Researcher: The target is a DUF6883 domain-containing protein from Cytophagales, possibly one domain of it.

Target sequence: MPGRENAIVEDSKIAGYLLNLQHPDGRSKAGFFLRAGFGLGQAEEFRELLLRQAMWHQVSKTEQTKFGTKYIIDGIVETPHHFSFNLRTVWMLGADSEQPKLVTAYPLTP

Starting antibody Fv, numbered sequentially along each chain: VH: EVKLLESGPGLVAPSESLSITCTISGFSVTDASISWIRQPPGKGLEWLGVIGPDGKTSFNSLFKSRLSITRDNSKSQVFLEMDSLQTDDTAMYYCAKLDFNGKFDYWGQGTSVTVSS VL: EIVMTQSPKFMSTSIGDRVNITCKATQNVMKFVTWYQQKPGQSPQALIFLASKRNTGVPARFTGSGSGTDFTLTINNVKSEDLADYFCLQSPTRTMTFGSGTKLEIK

Predicted complex (target, then binder):
């Protein structure tokens, strides 16, 4: 993924979406991540894990859009509860940007 | 309780092969990344390689041609094999567990390997 | 390959002093630097991870700073139990590199 070392995960994606049990579109993702051991007290460590997952794994799929390029990265990550799972992260690199932004993340079922 | 324990031959002749076993408890070998790290006497730490939860390996480029890392999930063991040992391969050899923050949070006690005639 | 240049190689200090140990990476490693302490005859132990976060049980007198390529471990109010070797580790990718190490001695 171009610019992966400059990728960003907005704070609203963590506390407001991926770890938010009250979010209408994200609550099932939040339920999984909380059971994996990522509470709101670990929001910074969760953000850095998402960034490191994008550094550690190859791009699985690329999609061109009229707003830029979407990158899908699938890879095994470890959790605070000493298990691992396959995580999908989805990133958007805007046409005029050098910083990919996280769109979403969710576990892949084996 | 997470534990790692290395066991190796102690003494190896030059040009021979090394095999070291890391025996693991307190977690599944398929849920963690295990690295091999060595320390020559009086010197610094050298990262050798890793086996991930998916069984994929990565190696230090200086050692890549003579290293192999494998595992036996039923025995909870990870193996380091190194070919063509020379005297400068004399070191303490560690296995260590990588955590989700990218740090080695659990280390074995190490096993000493001496390469000598 | 990412090289971690660590300095100083050797430092002799007194109890109560402040010590700085530095690591410089040849490429941007973001915040993915861990500092290790190795006391004589022991396996290494993580002190600081993600450049600045203290590991469980690490005294507050150990602090870490930096991002990108330049990283510092600071030991405030040095104590006799701080006699050890210190190493940085970069880990943004699966190919990791230790710094060459710093031997800290107490006068």
């Amino acid at each position: 993924m171009p610019g992966r070392e400059n990728a960003i995960v907005e704070d609203s994606k963590i506390a407001g979406y991926l770890l938010n049990l009250q979010h209408p579109d994200g609550r099932s993702k939040a339920g999984f991540f909380l059971r994996a051991g990522f509470g709101l007290g670990q929001a910074e460590e969760f953000r850095e894990l998402l960034l490191r997952q994008a550094m550690w794994h190859q791009v699985s799929k690329t999609e061109q859009t009229k707003f830029g390029t979407k990158y899908i990265i699938d890879g095994i990550v470890e959790t605070p509860h000493h298990f691992s799972f396959n995580l999908r992260t989805v990133w958007m690199l805007g046409a005029d940007s050098e910083q990919p932004k996280l769109v979403t993340a969710y576990p892949l079922t084996p | 309780e997470v534990k790692l324990l290395e066991s190796g031959p102690g003494l190896v002749a030059p040009s021979e092969s090394l095999s070291i076993t890391c025996t693991i408890s307190g977690f599944s070998v398929t849920d963690a990344s295990i690295s091999w790290i060595r320390q020559p006497p009086g010197k610094g730490l050298e990262w050798l390689g890793v086996i991930g939860p998916d069984g994929k390996t990565s190696f230090n480029s200086l050692f890549k041609s003579r290293l192999s890392i494998t595992r036996d999930n039923s025995k909870s063991q990870v193996f380091l094999e190194m070919d063509s040992l020379q005297t400068d391969d004399t070191a303490m050899y560690y296995c260590a567990k990588l955590d989700f923050n990218g740090k080695f949070d659990y280390w074995g006690q190490g096993t000493s390997v001496t390469v000598s005639s | 390959e990412i090289v971690m240049t660590q300095s100083p190689k050797f430092m002799s200090t007194s109890i109560g002093d402040r010590v700085n140990i530095t690591c410089k990476a040849t490429q941007n490693v973001m915040k993915f630097v861990t500092w290790y302490q190795q006391k004589p005859g022991q396996s290494p132990q993580a002190l600081i991870f993600l450049a600045s976060k203290r590991n469980t049980g690490v005294p507050a007198r150990f602090t870490g700073s930096g991002s990108g390529t330049d990283f510092t471990l600071t030991i405030n109010n040095v104590k006799s139990e701080d006699l050890a070797d210190y190493f940085c580790l970069q880990s943004p990718t699966r190919t990791m590199t230790f710094g060459s190490g710093t031997k800290l001695e107490i006068k």

Modeller: Every structure and binding outcome here is predicted, not measured.

Researcher: The first trial is heavy D31N. Asp31, in CDR-H1, rests on the target's Phe83 and hydrogen bonds to Ser84 and its backbone. Is predicted binding better, worse or the same?

Modeller: Better, so this becomes the template. Asn31 keeps those contacts, while heavy Asn101 loses a backbone hydrogen bond to the target's Arg52. The contacts don't explain the gain, though a neutral amide may suit a strand near the target's acidic Glu78.

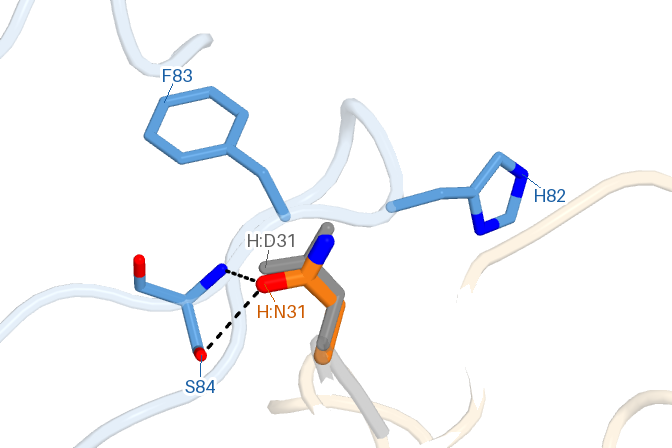
Heavy D31N beside target His82, Phe83 and Ser84, with the old side chain gray, the new one orange and the target blue. Only one of the repeated predictions is pictured each time, with dashes for its possible hydrogen bonds; some don't hold up in repeat predictions, and the text doesn't count them.

Researcher: Heavy Gly102, in CDR-H3, only grazes the target's Arg52. Is G102F predicted to be neutral?

Modeller: No, it's strongly detrimental. Phe102 lies against the target's Glu48, Leu49 and Arg52, but added contact needn't mean better fit. In these surroundings, the ring may strain the loop.

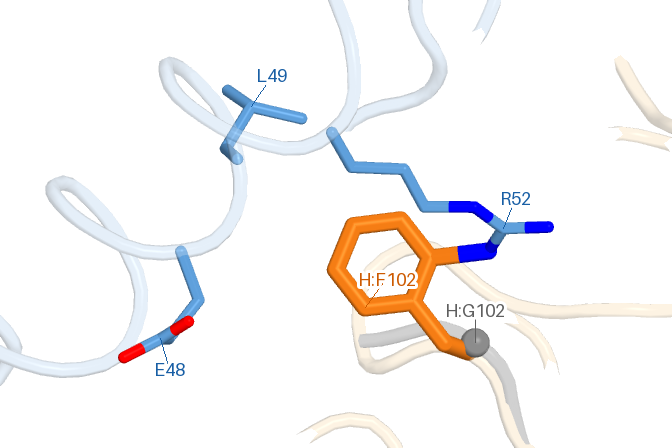
Heavy G102F with target Glu48, Leu49 and Arg52.

Researcher: Take heavy G102F with light T93L and R94K. Gly102 grazes the target's Arg52, while in CDR-L3 Thr93 brushes its Met55 and Trp56, and Arg94 leans on Trp56. Would predicted binding get stronger?

Modeller: No, it would weaken sharply, with no reliable placement of the antibody. G102F is already costly alone, so the light replacements can't be judged separately.

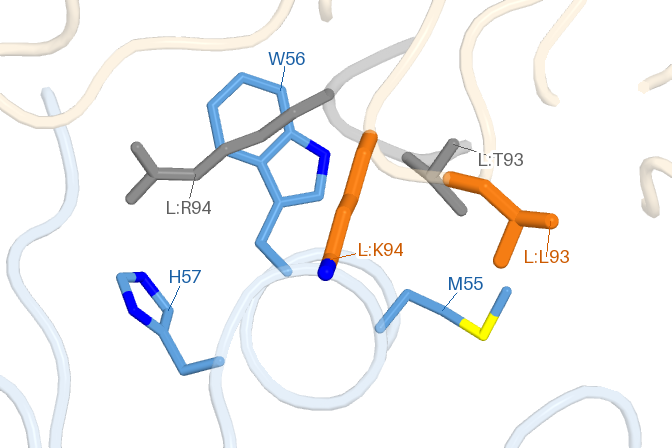
Light R94K and T93L, overlaid on the template's pose, near target Met55, Trp56 and His57.

Researcher: Next come heavy D99A and N101R with light N28K. Asp99 skims the target's Arg52 and Glu78, Asn101 rests on its Glu45, and Asn28 brushes its Glu5 and Asn6. How does the prediction compare with the template?

Modeller: Far worse, and no dependable pose emerges. All three make the binder more positive, which evidently isn't enough despite the target's glutamates. No single one can be blamed.

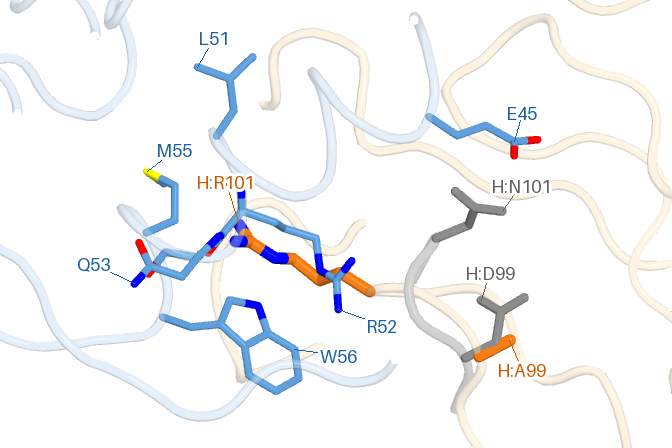
Heavy N101R and D99A, overlaid on the template's pose, near target Glu45, Arg52 and Trp56.

Researcher: Light Phe32, in CDR-L1, lies against the target's Glu48 and Arg52. Is F32E neutral in the predictions?

Modeller: No, it's very damaging, and the complex becomes uncertain. Glutamate might pair with Arg52, but it probably sacrifices the ring's broad packing and repels Glu48.

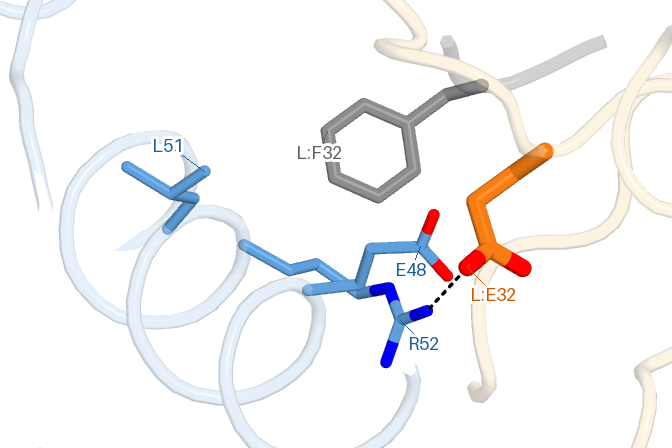
Light F32E with target Glu48, Leu51 and Arg52.

Researcher: Light Met30 sits against the target's Glu5 and Met55. With M30W, would modelled binding strengthen?

Modeller: No, it would weaken. Trp30 keeps those neighbours, adds the target's Arg4, Ala7 and Leu51, and hydrogen bonds to Ala7's backbone. The richer contacts don't explain the loss; perhaps flexible methionine fits more comfortably than a rigid indole.

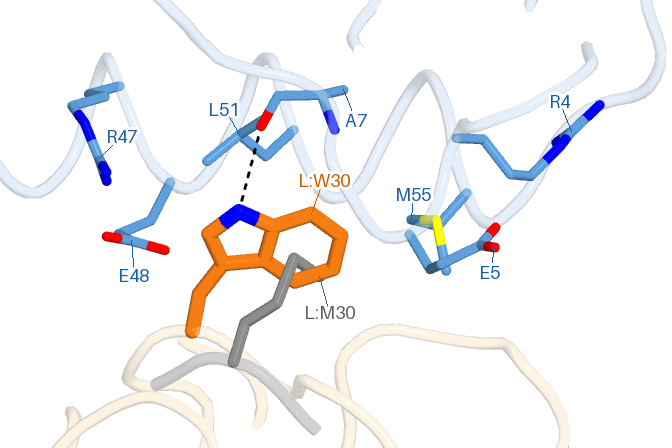
Light M30W with target Arg4, Glu5, Ala7, Leu51 and Met55.

Researcher: Heavy Phe100 nestles among the target's Phe38, Glu45, Glu78, Thr79 and Pro80, and its backbone hydrogen bonds to Arg52. Is F100S predicted to be better, worse or the same?

Modeller: Much worse. Ser100 makes only glancing contact with the target's Leu49, Arg52 and Glu78. A small polar side chain presumably leaves the ring's partly hydrophobic niche unfilled.

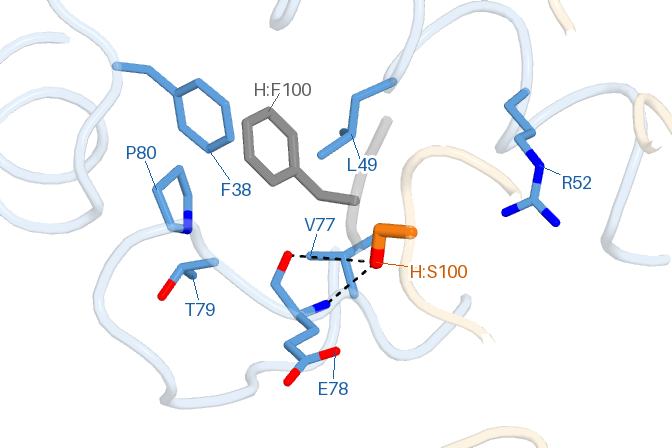
Heavy F100S with target Phe38, Leu49, Arg52, Glu78 and Pro80.

Researcher: Light Thr93 only brushes the target's Met55 and Trp56. Is T93I neutral for computed binding?

Modeller: No, it's detrimental. Ile93 stays just as peripheral, while light Met30 loses the target's Met55 and light Pro92 picks it up. Isoleucine seems to add hydrophobic surface with little to bury it against.

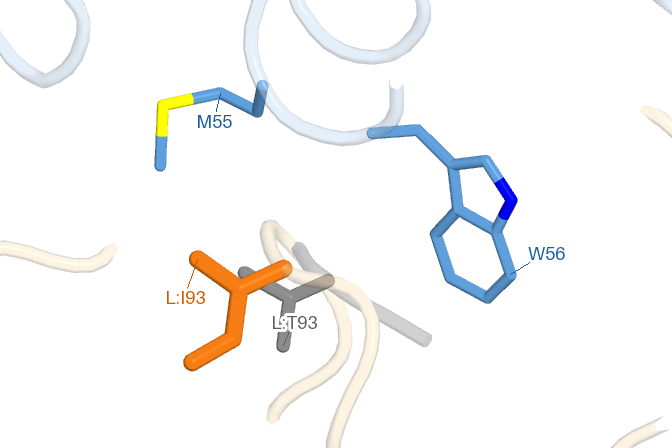
Light T93I with target Met55 and Trp56.

Researcher: Light Asn28, in CDR-L1, just reaches the target's Glu5 and Asn6. Would N28Y strengthen predicted binding?

Modeller: No, it would weaken greatly, leaving no trustworthy pose. Such faint contacts don't explain that. Tyrosine may crowd this edge or alter the loop's shape.

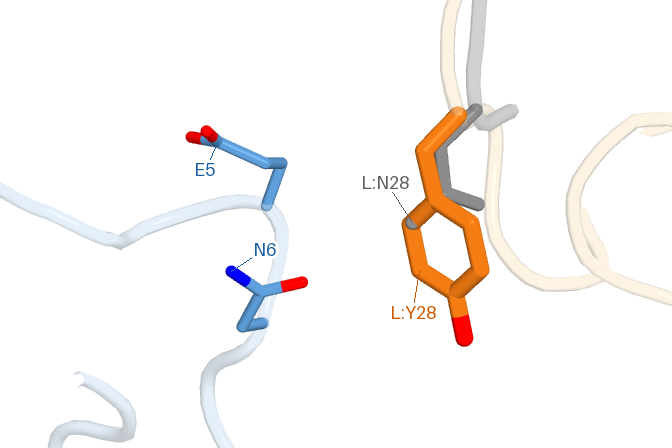
Light N28Y with target Glu5 and Asn6.

Researcher: Consider heavy F27Y with light N28D and R94Y. Phe27 has no consistent target contact, Asn28 skims the target's Glu5 and Asn6, and Arg94 leans on its Trp56. Better, worse or the same in the model?

Modeller: Far worse, without a settled placement. Asp28 could repel Glu5, and tyrosine might fit Trp56 less well than arginine, but these effects can't be separated.

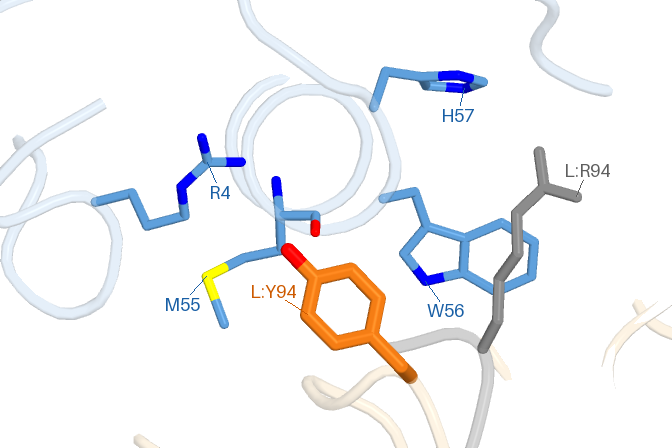
Light R94Y, overlaid on the template's pose, near target Arg4, Met55, Trp56 and His57.

Researcher: Now heavy G102F and F104N with light P92M. Gly102 grazes the target's Arg52, Phe104 has no regular target contact, and Pro92's backbone hydrogen bonds to the target's Trp56. Is the combination predicted to be neutral?

Modeller: No, it's beneficial, and all three join Asn31 in the template. Phe102 now settles against the target's Phe38, Gln42, Glu45 and Pro80, while heavy Phe100 leaves Phe38 and Glu45 and lies against Arg52. Asn104 skims the target's Pro80. Met92 keeps the backbone bond and adds packing on Met55, and heavy Lys97 gains a hydrogen bond to the target's His82.

CDR-H3 appears to rearrange, giving Phe102 a site it doesn't occupy when introduced alone. The credit belongs to the combination.

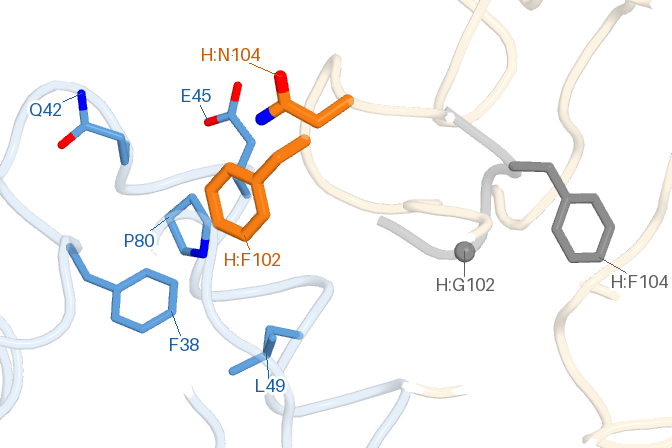
Heavy G102F and F104N, with the earlier binder overlaid on the new pose, near target Phe38, Gln42, Glu45 and Pro80.

Researcher: In this template, heavy Asn101 hydrogen bonds to the target's Arg52 and Glu45 backbone, and touches its Glu48 and Leu49. Would N101V make predicted binding stronger?

Modeller: No, it would stay about the same, so Asn101 remains. Val101 simply rests on Glu45. The lost hydrogen bonds may contribute little overall, since polar groups must shed water to form them.

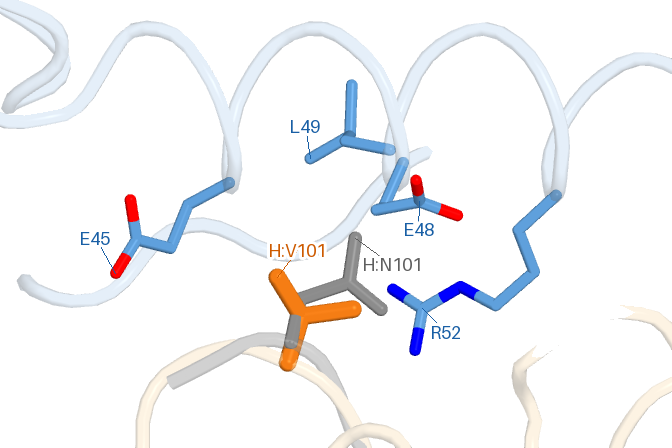
Heavy N101V with target Glu45, Glu48, Leu49 and Arg52.

Researcher: Light Met92 lies on the target's Met55, and its backbone bonds to Trp56. How does M92L compare in the predictions?

Modeller: Worse. Leu92 keeps those contacts, but heavy Phe100 loses the target's Trp56, and heavy Asn101 loses Leu49 and its bond to Glu45. Branching may fit less well here and shift the neighbouring heavy loop.

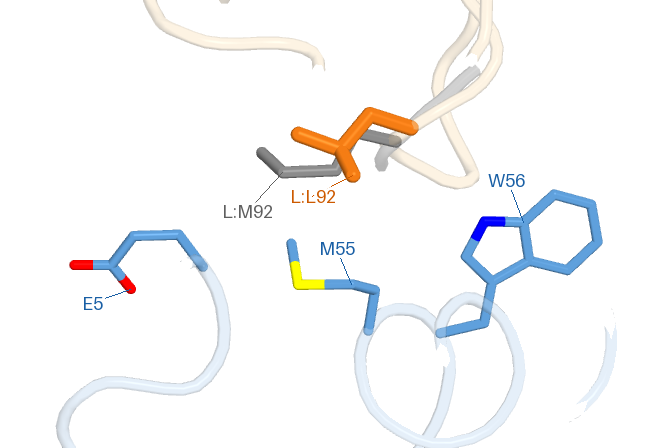
Light M92L with target Glu5, Met55 and Trp56.

Researcher: Light Lys53, in CDR-L2, rests on the target's Glu44 and forms salt bridges with it and Glu45. Is K53R neutral for modelled binding?

Modeller: Yes, about neutral, and the template keeps lysine. Arg53 still rests on Glu44 but bridges only to Glu45. Either positive side chain seems to suit this acidic patch.

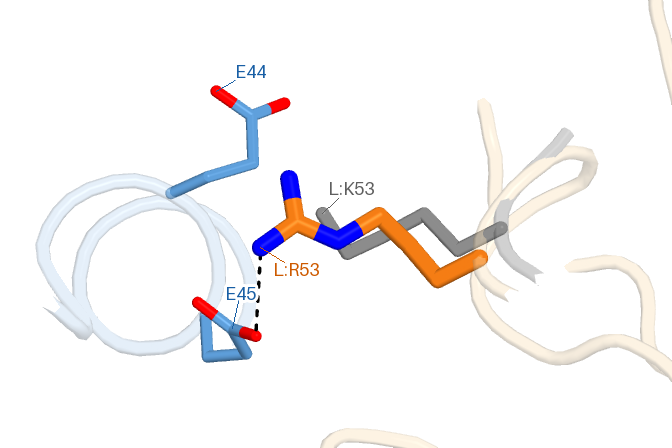
Light K53R with target Glu44 and Glu45.

Researcher: Take heavy N31D and N104F with light M92P. Asn31 engages the target's Phe83 and Ser84, Asn104 skims its Pro80, and Met92 holds its Met55 and Trp56. Would predicted binding strengthen?

Modeller: No, it would fall steeply. Asp31 keeps its contacts, Phe104 has no steady partner, and Pro92 only brushes the target's Arg52 and Met55. Heavy Phe100 also stops packing against Arg52 and Trp56. This is the starting design plus G102F, which again suggests that Phe102 needs its accompanying replacements, without showing which matters most.

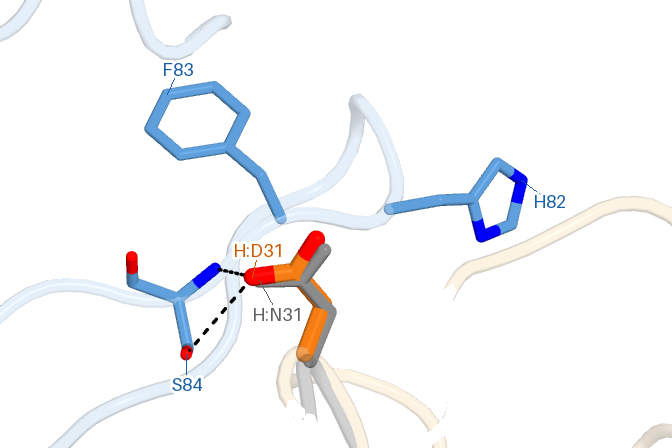
Heavy N31D with target His82, Phe83 and Ser84.

Researcher: Light Ser91, in CDR-L3, hydrogen bonds to the target's Arg52 through side chain and backbone, and to its Trp56 through backbone. Is S91D predicted to be better, worse or the same?

Modeller: About the same, so Ser91 stays. Asp91 forms a salt bridge with Arg52, lies against it and Trp56, and keeps the backbone bond to Trp56. However, light Met92 and heavy Thr30 lose their backbone bonds to the target's Trp56 and Ser84, respectively, which may offset the gain.

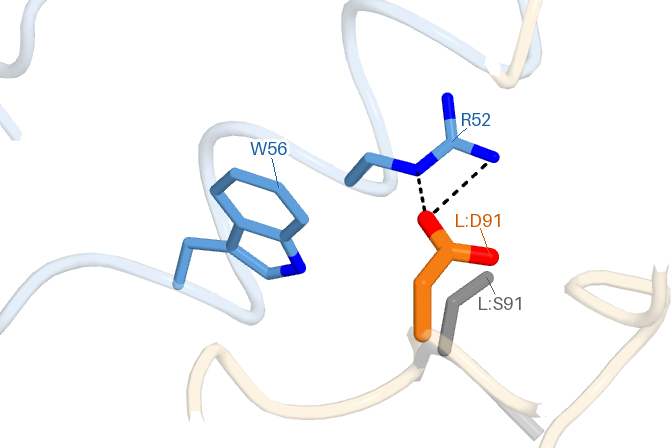
Light S91D with target Arg52 and Trp56.

Researcher: Which design is best overall?

Modeller: The template carrying heavy D31N, G102F and F104N with light P92M. It is predicted to bind far better than the start, with moderate confidence in the interface.

Its sequence: VH: EVKLLESGPGLVAPSESLSITCTISGFSVTNASISWIRQPPGKGLEWLGVIGPDGKTSFNSLFKSRLSITRDNSKSQVFLEMDSLQTDDTAMYYCAKLDFNFKNDYWGQGTSVTVSS VL: EIVMTQSPKFMSTSIGDRVNITCKATQNVMKFVTWYQQKPGQSPQALIFLASKRNTGVPARFTGSGSGTDFTLTINNVKSEDLADYFCLQSMTRTMTFGSGTKLEIK

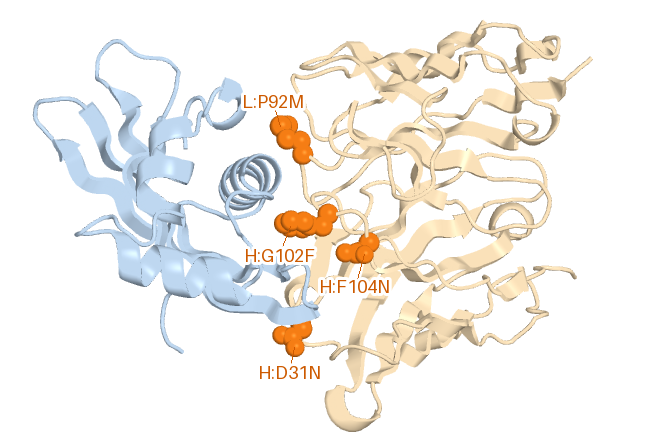
The whole final complex, with the target pale blue, the binder pale orange and side chains that differ from the start as orange spheres.

Researcher: What does this target want from a binder?

Modeller: The predictions favor aromatic packing around the target's Glu48, Arg52 and Trp56, supplied by light Phe32 and heavy Phe100. Heavy Phe102 covers its Phe38 and Pro80, but pays off only in the design that also has heavy Asn104 and light Met92. Near the target's Leu51 and Met55, flexible methionines are preferred at light 30 and 92, with light Arg94 and Met96 lying against Trp56.

At the edges, they favor neutral asparagine at heavy 31 against the target's Ser84 strand, and lysine or arginine at light 53 facing its Glu44 and Glu45. Heavy 101 tolerates valine, and light 91 aspartate.

They disfavor serine at heavy 100, glutamate at light 32, leucine at light 92, and bulkier residues at light 28, 30 and 93. Extra contacts alone are a poor guide, because a side chain's value here appears to depend on how the surrounding loops accommodate it.